Designing a minibinder against a PIN family toxin component

The site on this target, a putative PIN family toxin component of a toxin-antitoxin system from Cyanophyceae, posed a mixed chemical problem. A binder had to cover aromatic and aliphatic side chains, accommodate the charges around them and satisfy the backbone of an exposed strand edge.

The target sequence was: MKIVVDTNVFISAWLWGGIPAHLFRLARISEIRICTPEAILVELENTLNKPKIQVKCQSLGFSVGDLMDGTKELGEVYSISTINIPELRDADDNIIIATAIASQADVIVTGDRDLLVL

The starting design, an 84-residue minibinder, was: SLSAYEILNMLYNRSGLSPEKKKKREEAAKKLIDIMPKAAKESLSSEEAKKLAEEFRDILKENADEDDDGPVDVTVIPVNISAQ

All structures and binding effects described here came from computation rather than experiment. Each variant carried substitutions in the binder and was compared with the incumbent, the best design up to that point.

Once proline 71 to alanine was introduced, the design became a weaker binder by prediction. Pro71 had rested against target Trp16, and the variant could not be placed reliably. The proline ring may have supplied both a packing surface and loop rigidity.

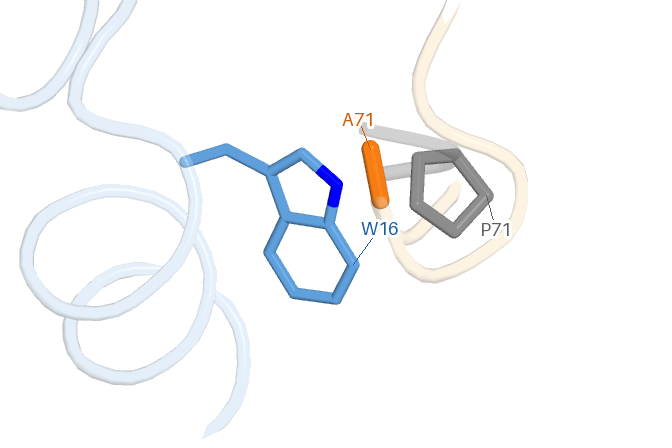
Proline 71 to alanine, laid onto the earlier pose, with the old side chain gray, the new one orange and target Trp16 blue. Here and below, any dashes link polar atoms that lie close in one sampled model; the discussion ignores those that don't recur across predictions.

The next variant combined leucine 2 to lysine with alanine 39 to glycine, and predicted affinity was lowered. Leu2 had covered target Phe62, while Ala39 only grazed target Asp106 and Val107. No dependable pose emerged; either a charge beside the aromatic ring or a helix loosened by glycine could have been responsible.

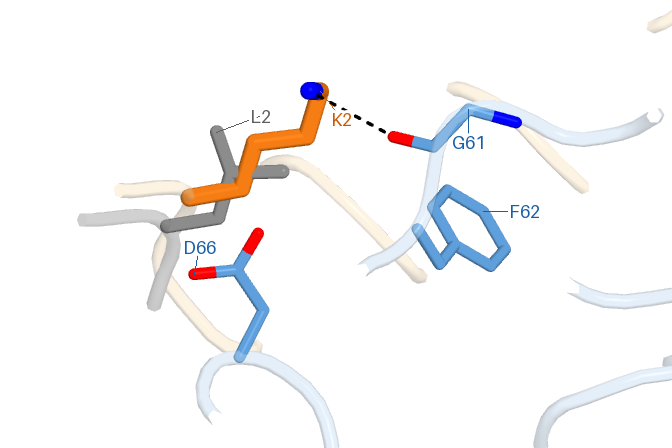
Leucine 2 to lysine beside target Phe62 and Asp66.

The glutamate 26 to valine change seemed to hurt modelled binding. Glu26, in the second helix, had scarcely reached target Leu26, and the new pose was uncertain, so contacts did not explain the loss. Valine's low helix propensity was one possible cause.

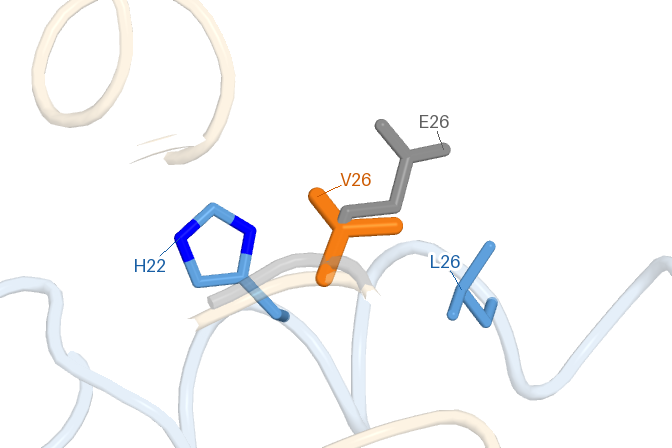
Glutamate 26 to valine near target His22 and Leu26.

After leucine 8 to isoleucine, the binder was predicted to hold the target far more loosely than the incumbent did. Leu8, in the first helix, had nestled among target Trp14, Ala21, Phe24 and Arg25. Its isomer gave no convincing complex, suggesting that side-chain shape mattered here beyond hydrophobicity.

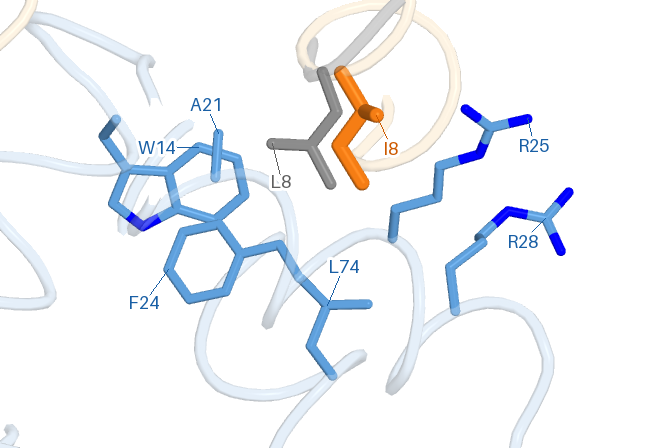
Leucine 8 to isoleucine among target Trp14, Ala21, Phe24 and Arg25.

The computed outcome of leucine 2 to tryptophan, leucine 8 to methionine and leucine 60 to phenylalanine was a large loss of engagement. On the target, these leucines had met Phe62, the pocket beside Trp14, and Ile19, respectively. Their replacements may have fitted poorly, but no reliable pose resulted and none could be singled out.

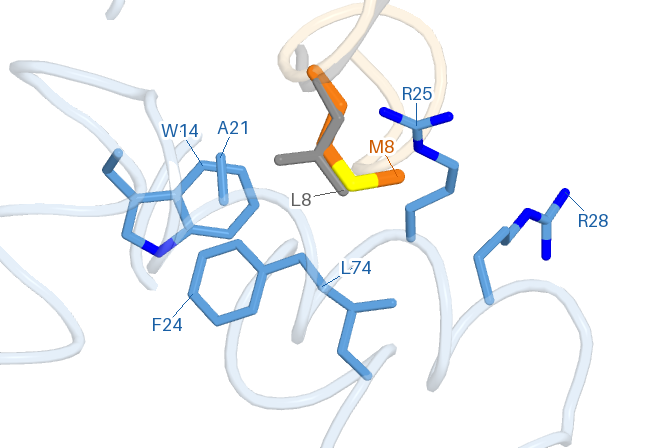
Leucine 8 to methionine among target Trp14, Ala21, Phe24 and Arg25.

With leucine 2 to proline, the design became a tighter binder in the model, and the new incumbent. Pro2 kept the contact with target Phe62 and added target Asp66. Farther away, binder Val72 reached target Pro20, and binder Val74 reached target Thr110. Proline may have ordered the entry to the first helix while preserving nonpolar packing.

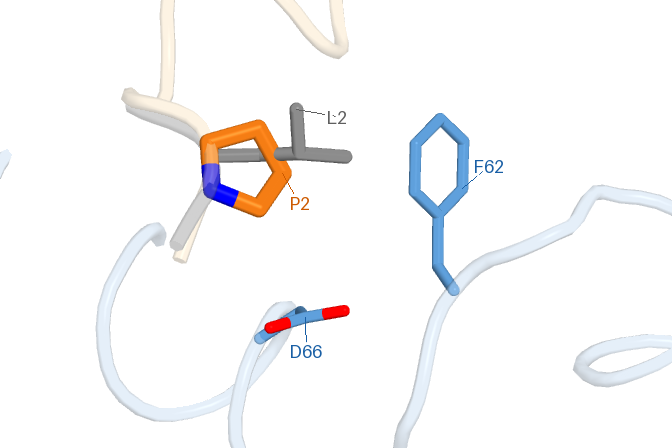
Leucine 2 to proline beside target Phe62 and Asp66.

Alanine 4 to leucine came next, with leucine 11 to phenylalanine, and predicted affinity was greatly lowered. Ala4 had lain against target Gly70, Glu73 and Leu74, and Leu11 against target Trp14, Gly17, Leu60 and Phe62. The variant lacked a trustworthy pose, perhaps because this closely fitted helix face could not take the extra bulk.

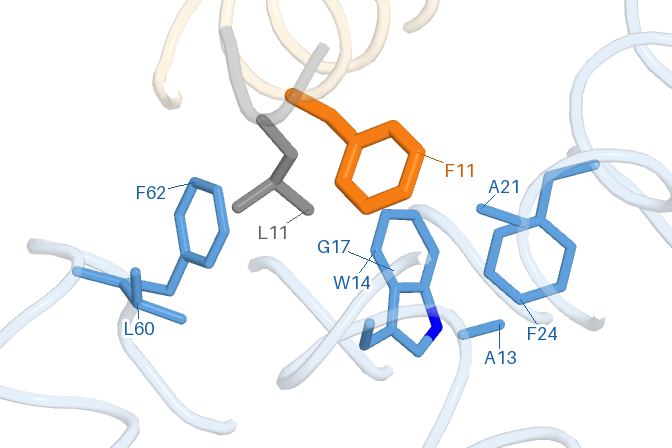
Leucine 11 to phenylalanine near target Trp14, Gly17, Leu60 and Phe62.

Changing alanine 53 to serine and valine 74 to methionine seemed to help predicted binding, and both were carried forward. Val74 had touched target Val9, Thr110 and Gly111; Met74 stretched across target Val9, Pro20, Leu23 and Val109. Ser53 made no lasting contact, while binder Asp69 gained a hydrogen bond to the backbone of target Ile19. Fuller nonpolar coverage was a plausible explanation, although neither substitution was tested alone.

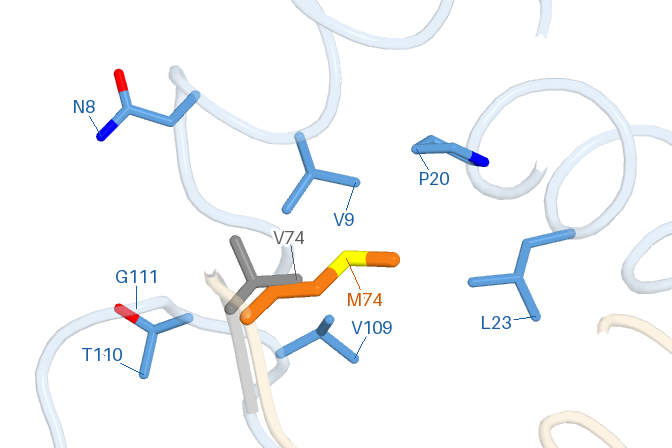
Valine 74 to methionine among target Val9, Pro20, Leu23 and Val109.

After asparagine 13 to glutamate and aspartate 67 to glutamate, the binder was expected to hold on about as tightly as the incumbent, which was retained. Position 13 made no steady contact in either form, and both acids at position 67 merely brushed target Trp16.

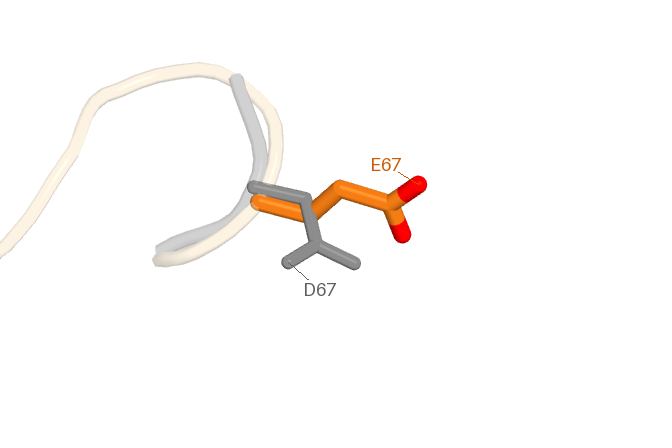
Aspartate 67 to glutamate, with no target residue near enough to draw.

The predicted outcome of arginine 14 to lysine was no change in engagement, so arginine stayed. Arg14 had donated a hydrogen bond to the backbone of target Leu60, whereas lysine only skimmed target Ser59 and Leu60. That bond apparently contributed little.

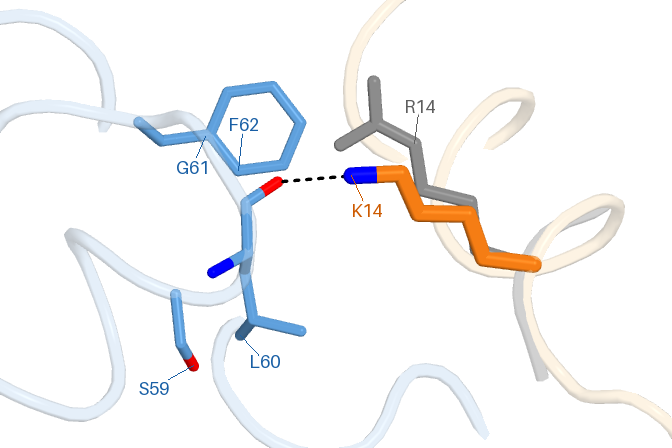
Arginine 14 to lysine near target Ser59 and Leu60.

Once lysine 50 to methionine, aspartate 69 to leucine and valine 79 to isoleucine were introduced, modelled binding became weaker. Position 50 stayed clear of the target, and Ile79 added packing against target Ala100 and Ala105. Leu69, however, lost the hydrogen bond to the backbone of target Ile19, which may have outweighed that gain.

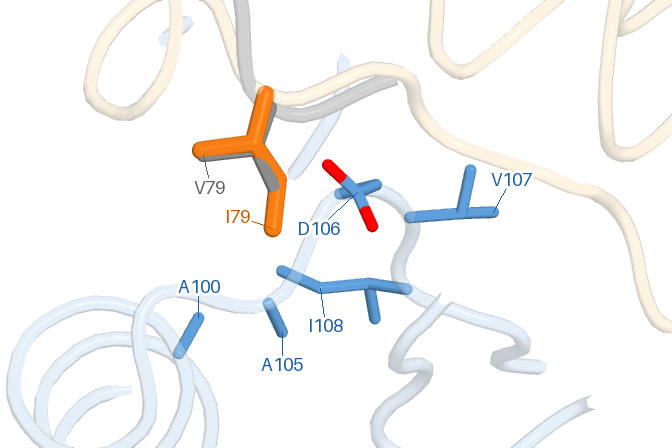
Valine 79 to isoleucine among target Ala100, Ala105, Asp106, Val107 and Ile108.

Another variant paired isoleucine 7 to alanine with leucine 11 to phenylalanine, and computed affinity was lowered. Ile7 had bridged target Trp14, Phe62, Asp66 and Leu67, of which alanine reached only Phe62. Phe11 gained target Trp16 but left target Trp14 and Phe62. Poorer coverage of this aromatic patch, from either substitution, probably accounted for the loss.

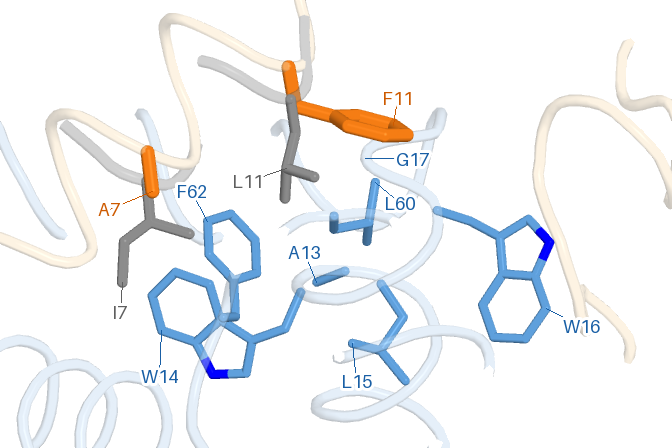
Isoleucine 7 to alanine and leucine 11 to phenylalanine near target Trp14, Trp16 and Phe62.

Changing arginine 25 to lysine and glutamate 66 to aspartate seemed to do nothing for predicted binding, and neither was kept. Both preserved charge, and Lys25 lay against target Ile19 as arginine had. The backbone of binder Asp66 gained a hydrogen bond to target Trp16, perhaps offset by packing lost at binder Pro2 and Leu11.

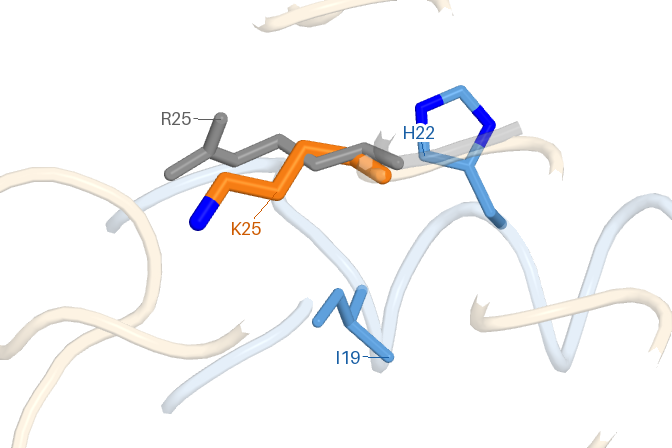
Arginine 25 to lysine beside target Ile19 and His22.

After alanine 4 to lysine and isoleucine 77 to threonine, the modelled binder held on more loosely than the incumbent. Lys4 lost the backbone hydrogen bond to target Glu73 and brought a like charge near target Arg28. Thr77 kept the strand pairing with target Ile108 but gave up packing against target Thr110, Leu115 and Leu116. Either change could have been costly.

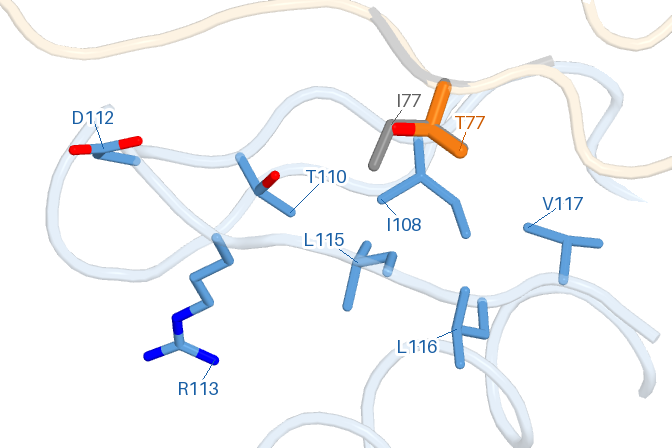
Isoleucine 77 to threonine near target Ile108, Thr110, Leu115 and Leu116.

For asparagine 9 to lysine with proline 78 to asparagine, the computed outcome was unchanged engagement, and the incumbent stood. Both sites were peripheral: Lys9 lost a glancing contact with target Arg25, and Asn78, like proline, only grazed target Asp106.

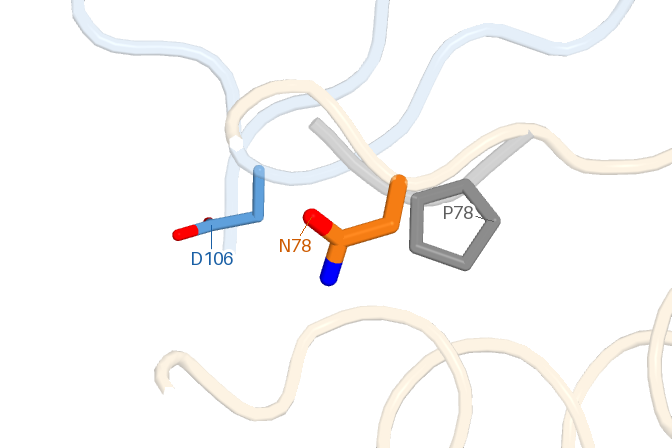
Proline 78 to asparagine beside target Asp106.

Once tyrosine 12 to leucine, proline 37 to arginine and aspartate 73 to isoleucine were introduced, the design became a tighter binder by prediction, and all three were carried forward. Tyr12 had met target His22, whereas Leu12 also reached target Ala21 and Arg25. Arg37 kept the contact with target Met1 and hydrogen-bonded to the backbone of target Ser30; Ile73 hardly touched the target. Binder Glu26 gained a salt bridge to target Arg25, although binder Asp69 lost its hydrogen bond. Closer packing and the new polar contacts may have shared the credit.

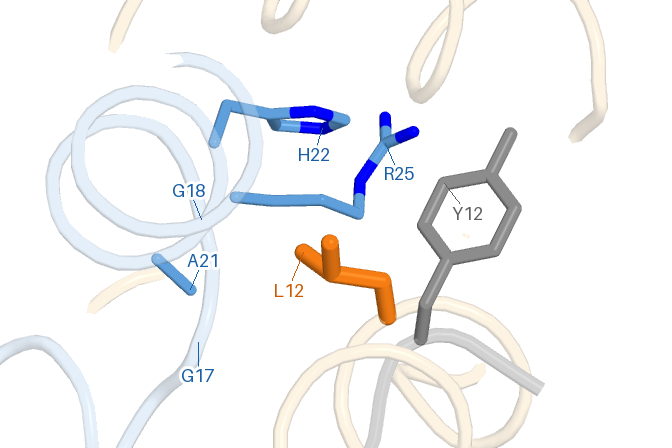
Tyrosine 12 to leucine beside target Ala21, His22 and Arg25.

Asparagine 9 to glutamine was then combined with alanine 29 to tyrosine, and predicted affinity was greatly lowered. Gln9 hydrogen-bonded to target Arg25, which lost its salt bridge with binder Glu26. Ala29 had sat against target His22 and Leu23; Tyr29 met target Ile19 and His22, which lost their contacts with binder Arg25 and Glu26, respectively. The ring may have crowded its neighbours, or glutamine may have competed for the target's arginine.

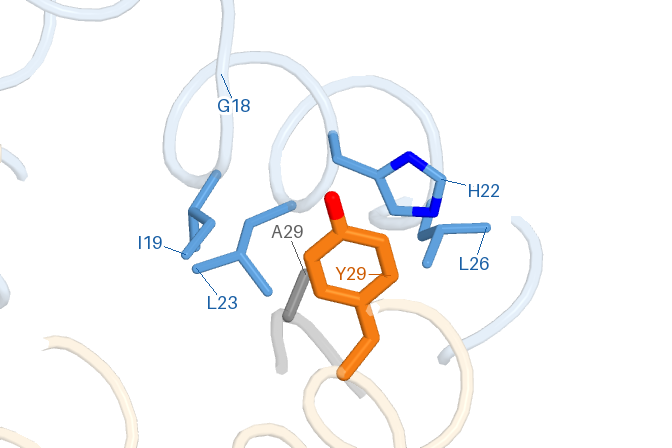
Alanine 29 to tyrosine near target Ile19, His22 and Leu23.

The best design therefore carried Pro2, Leu12, Arg37, Ser53, Ile73 and Met74. It had a confidently modelled interface and was predicted to bind far better than the starting design.

Its sequence was: SPSAYEILNMLLNRSGLSPEKKKKREEAAKKLIDIMRKAAKESLSSEEAKKLSEEFRDILKENADEDDDGPVIMTVIPVNISAQ

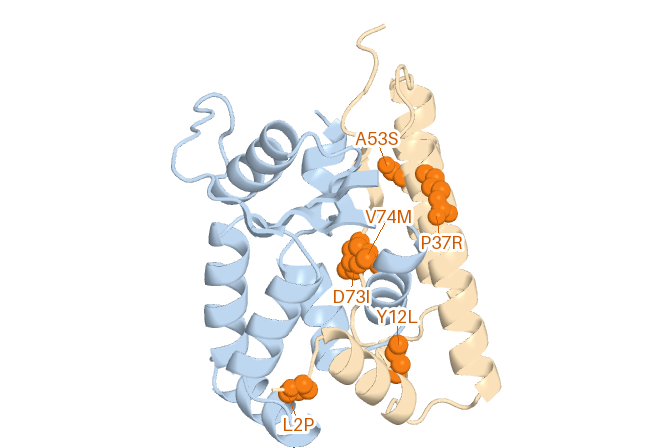
The final complex, with the target pale blue, the binder pale orange and the substituted side chains as orange spheres.

Overall, the predictions favored a closely fitted aliphatic face, with binder Ile7, Leu8 and Leu11 around target Trp14, binder Pro2 beside target Phe62, and binder Leu12 against target His22. They favored designs with a long nonpolar side chain at binder position 74, and with backbone pairing from binder Thr75, Ile77 and Val79 to the target's strand edge, backed by hydrophobic packing at 77 and 79. Binder Glu26 and Arg37 supplied polar contacts. The clearest things to avoid in the binder were beta-branching at positions 8 and 26 and loss of Pro71. Combined substitutions also argued, less directly, against enlarging Ala4, Leu11 or Ala29, trimming Ile7 or making position 77 polar.